The starting design is an antibody Fv modelled against a DUF433 domain-containing protein from a Hyphomicrobiales bacterium. All structures and binding effects here are computed, not measured.

Target: MRLKKPGRPAALPQIVSNPGVMGGMWVLQGTRVPADTVLAEVQAGTSEAEIHRSYPSLPPRSVEACLLWESLGRP

Starting design: VH: EVKLQQSGAELVKPGASVKLSCTASGFTSTNAFMHWVKQRPGQGLEWIGRIFVRDSNTKYDPKFQGKATITVDMYSNIAYLRLTSLTSEDTAVYYCGRQELNSADILWGAGTTVTVSS VL: DIELTQSPSSVPVTLGESVSISCRSSTSLSALFGLVVLYWFLQRPGQSPQLLIYYVSDLLSGVSDRFSGSGSGTDFTLRISRVEAGDFGVYYCLQLENGIFTFGSGTKLEIK

Binder residues carry H: for the heavy chain or L: for the light chain, and target residues have no prefix. Numbering runs sequentially along each chain rather than following an antibody scheme.

The light chain lies along the target helix spanning E64 to L72, where CDR-L3 forms backbone hydrogen bonds with S71. In CDR-H3, H:L101 rests against W26, W69 and P75, while H:N102 meets the loop at L12 and Q14. H:F33 and H:F52 cover the terminal P75.

## Mutant 1

Q: L:N98 and L:G99 each hydrogen-bond with S71, backbone to backbone. Would L:N98L + L:G99H be predicted to bind less well than the starting design, the first incumbent?

A: Yes, far less well. The mutant cannot be placed reliably on the target. Backbone bonds depend on loop shape, and glycine and asparagine allow turns that other residues resist, so either replacement may distort CDR-L3. Neither is kept.

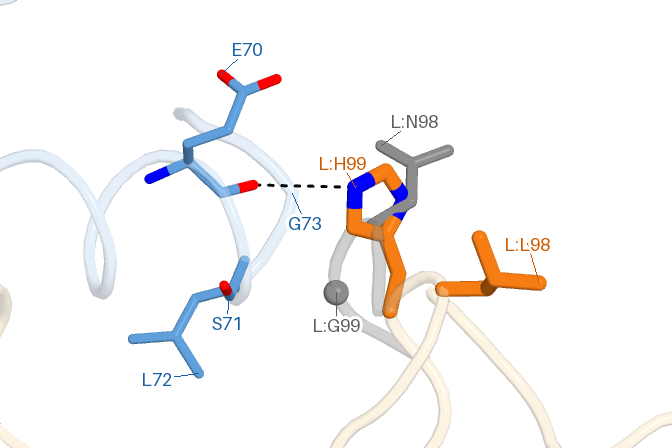
L:N98L + L:G99H near E70, S71, L72 and G73, with old side chains in gray, new ones in orange and target residues in blue. Each close-up shows one of several predicted models, with close polar atoms joined by dashes; only those that persist from model to model count as bonds in the text.

## Mutant 2

Q: H:R54 in CDR-H2 grazes S17 and W26, and L:Y55 in CDR-L2 leans on E64. Does H:R54F + L:Y55S damage predicted binding?

A: It doesn't; modelled binding is stable, and the incumbent stays. H:F54 settles against W26, while L:S55 makes no lasting contact. An aromatic contact gained may offset one lost.

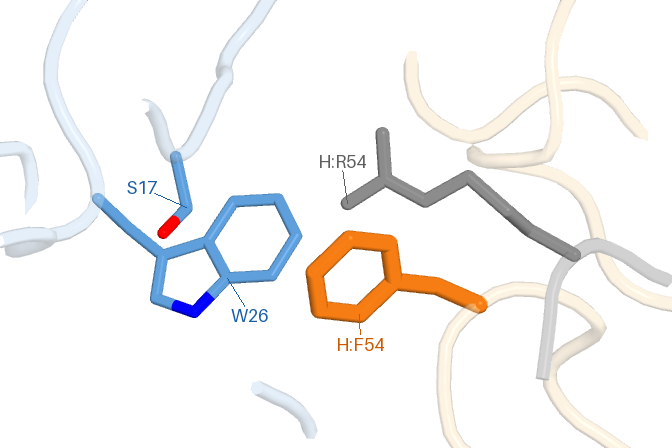
H:R54F beside target S17 and W26.

## Mutant 3

Q: H:I106 in CDR-H3 has no regular target partner, whereas L:F33 in CDR-L1 touches L39, V42, Q43, L67 and E70. Is H:I106W + L:F33L a weaker or stronger predicted partner?

A: Far weaker, by prediction, and it is dropped. No dependable bound arrangement emerges. Tryptophan may crowd CDR-H3, or leucine may substitute poorly for a flat ring; the pair leaves this open.

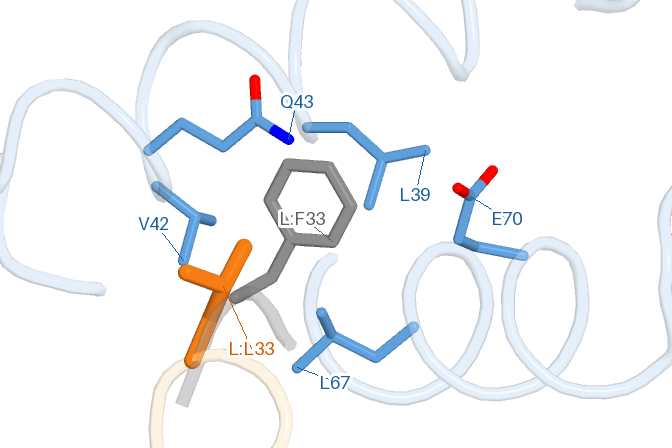
L:F33L among target L39, V42, Q43, L67 and E70.

## Mutant 4

Q: H:S103 in CDR-H3 only brushes L68, and L:F33 covers the patch around V42, L67 and E70. Would H:S103L + L:F33H be expected to bind less well than the incumbent?

A: No, it is predicted to bind better and becomes the incumbent. H:L103 reaches A11, and L:H33 stays against L67 and E70, adding a hydrogen bond to E70. Elsewhere, H:N31 meets W26, H:D105 meets P9 and L:L35 meets L68. Both the larger nonpolar side chain and the polar ring plausibly suit their neighbours, but neither can be credited alone.

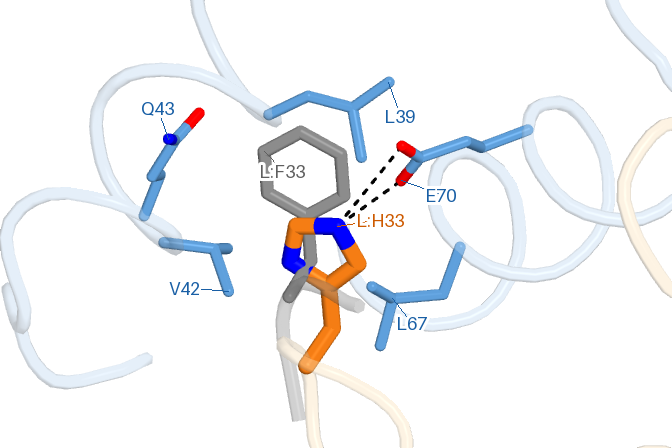
L:F33H with target L39, V42, Q43, L67 and E70.

## Mutant 5

Q: L:L32 in CDR-L1 makes no persistent target contact. Does L:L32K harm modelled binding?

A: It doesn't; predicted binding holds, and the incumbent remains. Lysine also stays free of the target, which probably explains why its charge matters little.

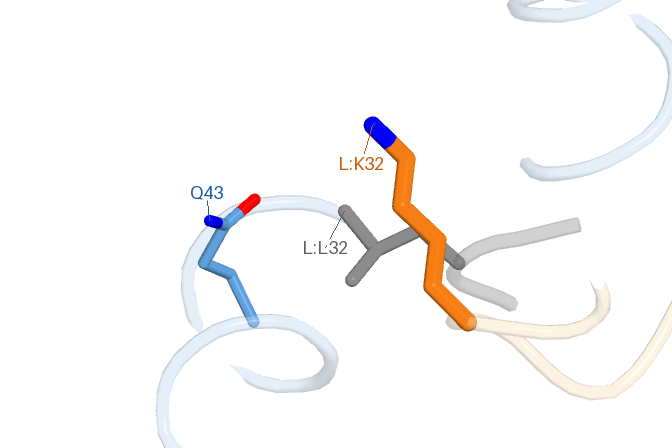
L:L32K shown with target Q43.

## Mutant 6

Q: L:Y55 lies against E64 and hydrogen-bonds to it. Is L:Y55N predicted to be a weaker or stronger partner?

A: Much weaker in the computation, with no trustworthy placement, so tyrosine stays. Asparagine may be too short to reproduce its contacts. Serine is tolerated in mutant 2, but alongside H:R54F and in an earlier design, so the need for tyrosine may depend on context.

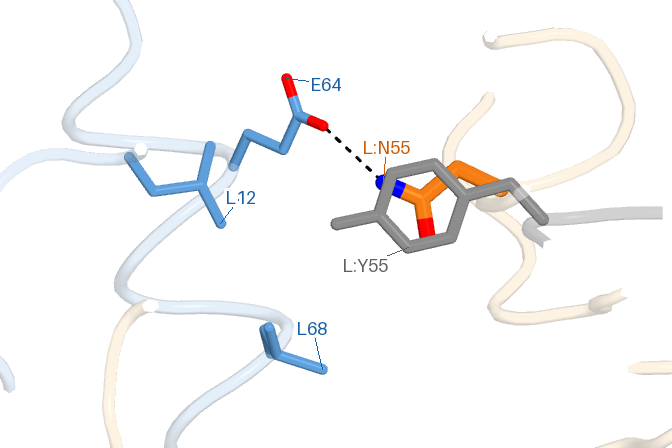
L:Y55N near target L12, E64 and L68.

## Mutant 7

Q: H:N102 hydrogen-bonds to the L12 backbone and touches L12 and Q14; L:L35 in CDR-L1 sits against L67 and L68. Would H:N102D + L:L35Y bind less well in the model?

A: Yes, predicted binding falls sharply, and both are discarded. H:D102 bonds to Q14 but leaves L12, while L:Y35 trades L68 for E64. H:D105 loses P9, and L:H33 no longer nestles against L67 and E70. Aspartate lacks the amide's hydrogen-bond donor and tyrosine may be too bulky, so either could be responsible.

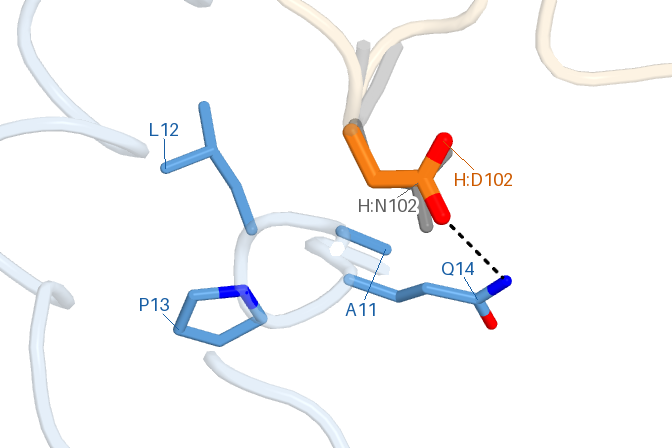
H:N102D alongside target A11, L12, P13 and Q14.

## Mutant 8

Q: The framework residue L:Y54 rests on P9. Does L:Y54R damage predicted binding?

A: It does; modelled binding suffers badly, and the incumbent stands. Arginine finds no stable partner and the binder shifts. L:L32 gains L67, but the H:D105 salt bridge to R8, the L:Y55 bond to E64 and L:H33 packing against E70 disappear. An aromatic face probably suits proline better than a flexible, charged side chain does.

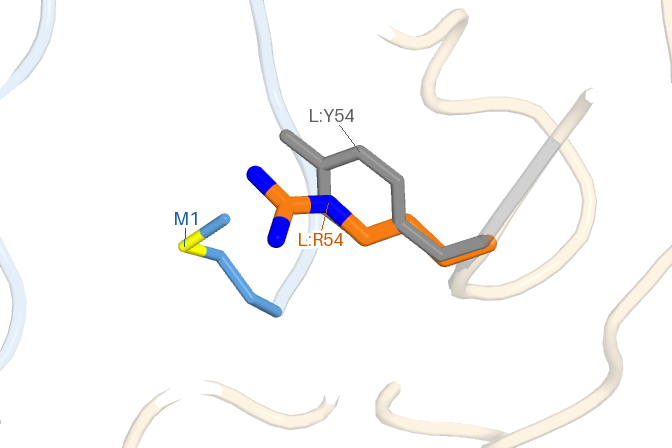
L:Y54R with target M1, the old binder overlaid on the new pose.

## Mutant 9

Q: Neither L:L32 nor L:F101 in CDR-L3 consistently touches the target. Is L:L32K + L:F101L a weaker or stronger modelled partner?

A: Stronger, the prediction suggests, and both are carried forward. Neither new residue engages the target, though L:Q50 gains P6 and L:H33 loses its packing against E70. Since L:L32K alone is neutral, L:F101L probably matters, by itself or with the lysine. The contacts do not explain how.

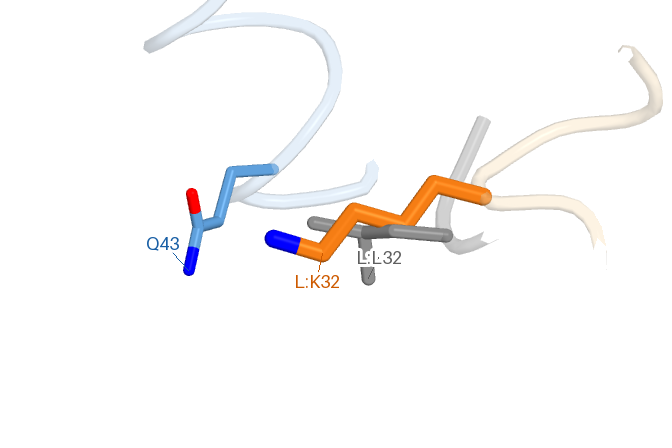
L:L32K in this mutant, with target Q43.

## Mutant 10

Q: L:K32 has no settled target contact. Would L:K32R be predicted to bind less well than the incumbent?

A: No, about as well, so lysine stays. Arginine hydrogen-bonds to Q43 and lies against E70, forming a salt bridge. It also approaches the positive R74, where repulsion may cancel the benefit.

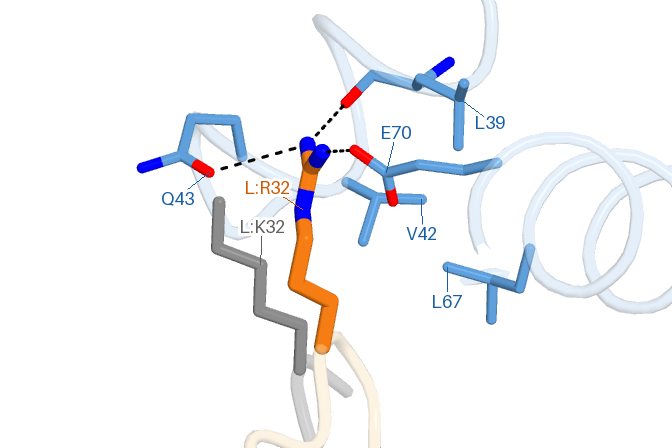
L:K32R near target L39, V42, Q43, L67 and E70.

## Mutant 11

Q: H:F33 in CDR-H1 contacts L72 and P75, and L:L96 in CDR-L3 contacts S71 and L72. Does H:F33Y + L:L96H impair computed binding?

A: It does; predicted binding suffers, and neither is retained. Both still touch L72, and H:Y33 bonds to its backbone, but they give up P75 and S71. H:L101 and L:G99 also gain L72, while H:L101 loses W26 and W69 and L:Y55 loses its packing against E64. Polar groups here may rearrange the interface at the expense of useful nonpolar contacts.

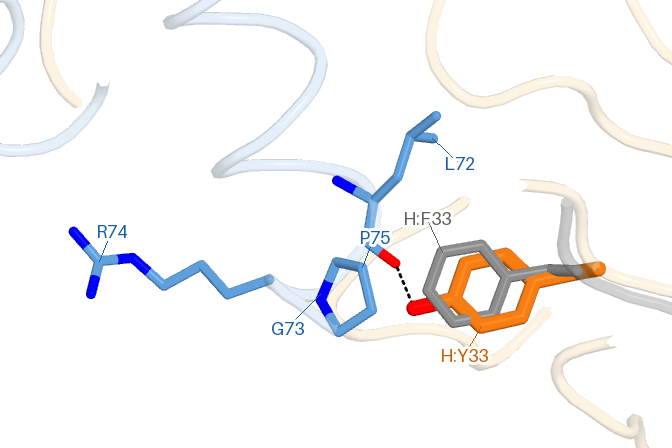
H:F33Y beside target L72, G73, R74 and P75.

## Mutant 12

Q: H:Q99 in CDR-H3 lies against L72. Is H:Q99T expected to be a weaker or stronger partner?

A: Stronger, as modelled, making it the incumbent. Threonine keeps L72, while H:F33 gains G73 and L:V37 gains S71. H:N102 loses its side-chain bond to L12, L:Q50 leaves P6 and L:L96 leaves S71. The shorter side chain may let the end of the helix settle more snugly.

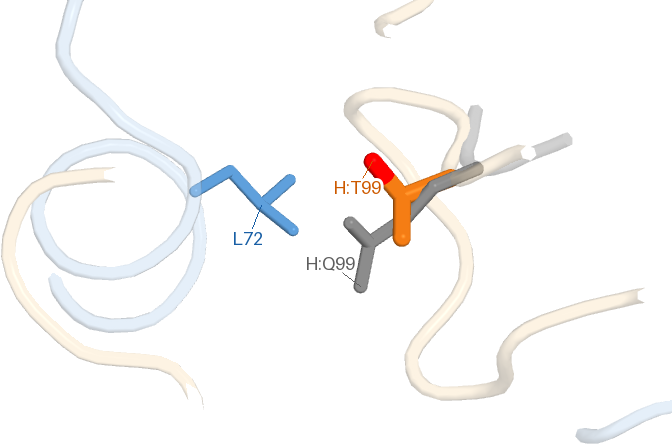
H:Q99T next to target L72.

## Mutant 13

Q: L:L96 touches L72, and the L:G99 backbone bonds with S71. Would L:L96I + L:G99P be predicted to bind less well?

A: Yes, much less well, and it is set aside. Isoleucine keeps L72, but proline loses the S71 bond and merely skims G73. H:N102 regains its side-chain bond to L12 and H:D105 presses against R8, while the H:E1 salt bridge to K5 and L:Y55 packing against E64 vanish. Proline, rigid and lacking a backbone NH, is a plausible cause, though it is not tested alone.

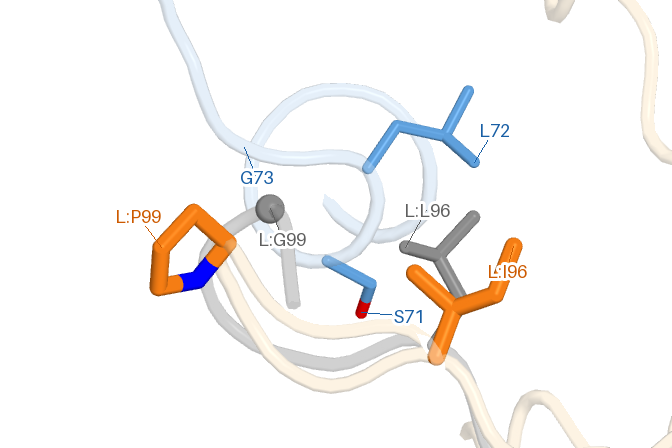
L:L96I + L:G99P with target S71, L72 and G73.

## Mutant 14

Q: H:L101 sits among W26, W69 and P75. Does H:L101G damage predicted binding?

A: It does, severely, and leucine stays. The model finds no convincing complex. Glycine removes the side chain from this hydrophobic patch and may also loosen CDR-H3.

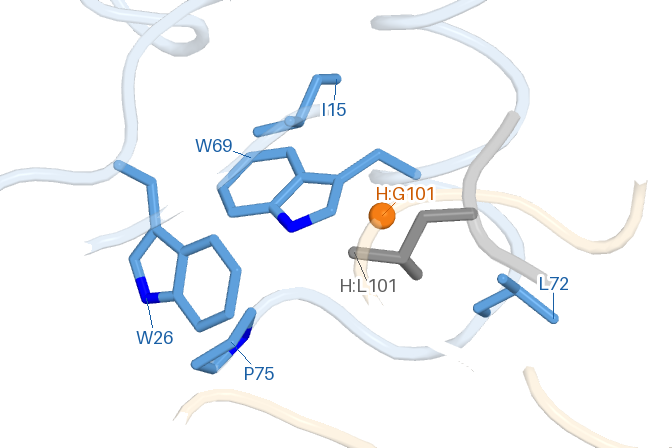
H:L101G amid target I15, W26, W69, L72 and P75.

## Mutant 15

Q: In CDR-H3, H:N102 pairs backbones with L12 and touches Q14, while H:D105 forms a salt bridge with R8 and touches P9. Is H:N102T + H:D105E a weaker or stronger predicted partner?

A: Weaker, the model indicates, so the incumbent holds. Threonine leaves L12, bonds to the P13 backbone and touches Q14 and I15; glutamate holds no contact. The binder shifts, parting H:E1 from K5, H:L103 from A11 and H:L107 from R8. Side-chain length and shape seem to matter here even when charge is preserved.

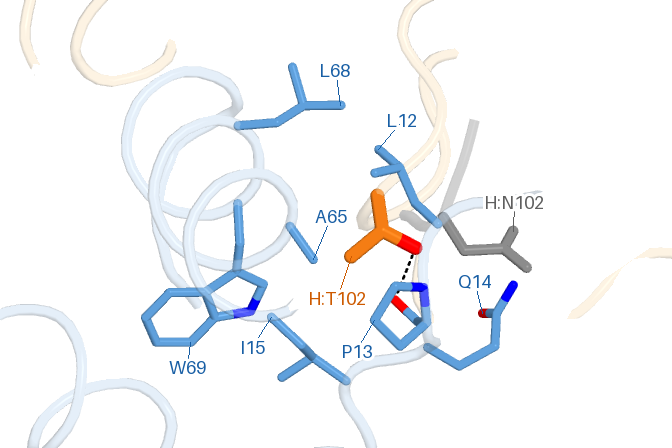
H:N102T with target L12 through I15, A65, L68 and W69.

## Mutant 16

Q: H:L107 in CDR-H3 leans against R8. Would H:L107M be expected to bind less well than the incumbent?

A: No, predicted binding is about the same, and leucine is kept. Methionine also touches R8, suggesting that either nonpolar side chain can serve.

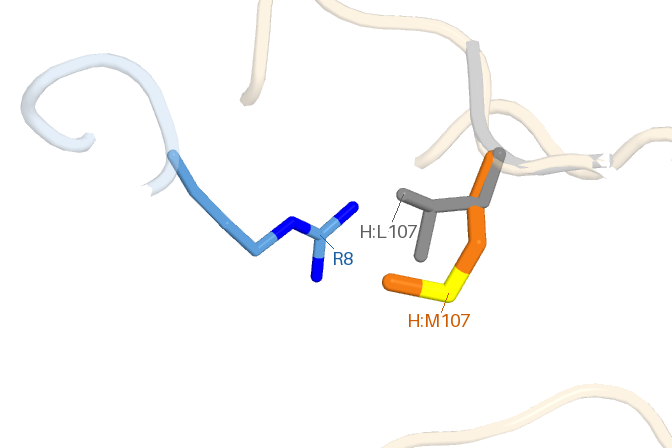
H:L107M beside target R8.

## The final design

The best design is mutant 12, carrying H:Q99T + H:S103L + L:L32K + L:F33H + L:F101L. It is predicted to bind far better than the start, and its interface is modelled with confidence.

Final design: VH: EVKLQQSGAELVKPGASVKLSCTASGFTSTNAFMHWVKQRPGQGLEWIGRIFVRDSNTKYDPKFQGKATITVDMYSNIAYLRLTSLTSEDTAVYYCGRTELNLADILWGAGTTVTVSS VL: DIELTQSPSSVPVTLGESVSISCRSSTSLSAKHGLVVLYWFLQRPGQSPQLLIYYVSDLLSGVSDRFSGSGSGTDFTLRISRVEAGDFGVYYCLQLENGILTFGSGTKLEIK

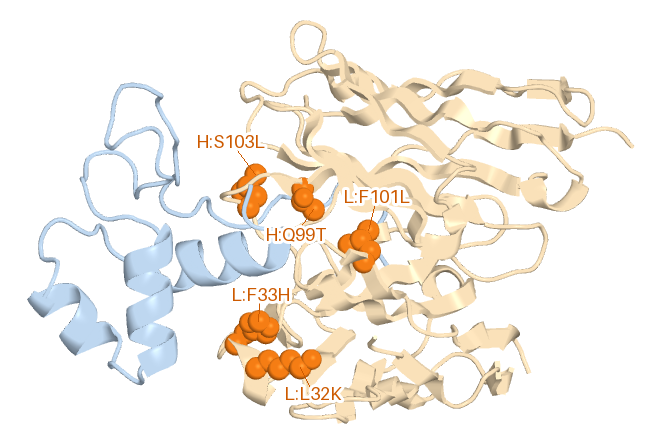
The whole final complex, with the target pale blue, the binder pale orange and side chains that differ from the start as orange spheres.

## What this target wants

The predictions favor hydrophobic cover for W26, W69, L72 and P75: leucine at H:101 and L:96, phenylalanine at H:33, and a compact threonine at H:99. Along the helix, they favor asparagine and glycine at L:98 and L:99 for backbone bonds to S71, leucine at L:35, and tyrosine at L:55 for E64. The loop from R8 to Q14 is best matched by tyrosine at L:54, asparagine at H:102 and aspartate at H:105.

H:L103 and L:H33 are favored as a pair, although the histidine is not among the final design's steady contacts, and L:L101 seems to help indirectly. L:32 and H:107 tolerate the alternatives tried.

The predictions argue against stripping the side chain from H:101 or putting arginine at L:54. Less directly, because the evidence comes from paired replacements, they discourage altering the CDR-L3 glycine, making H:33 and L:96 more polar, or gaining a hydrogen bond at the cost of the backbone pairing with L12.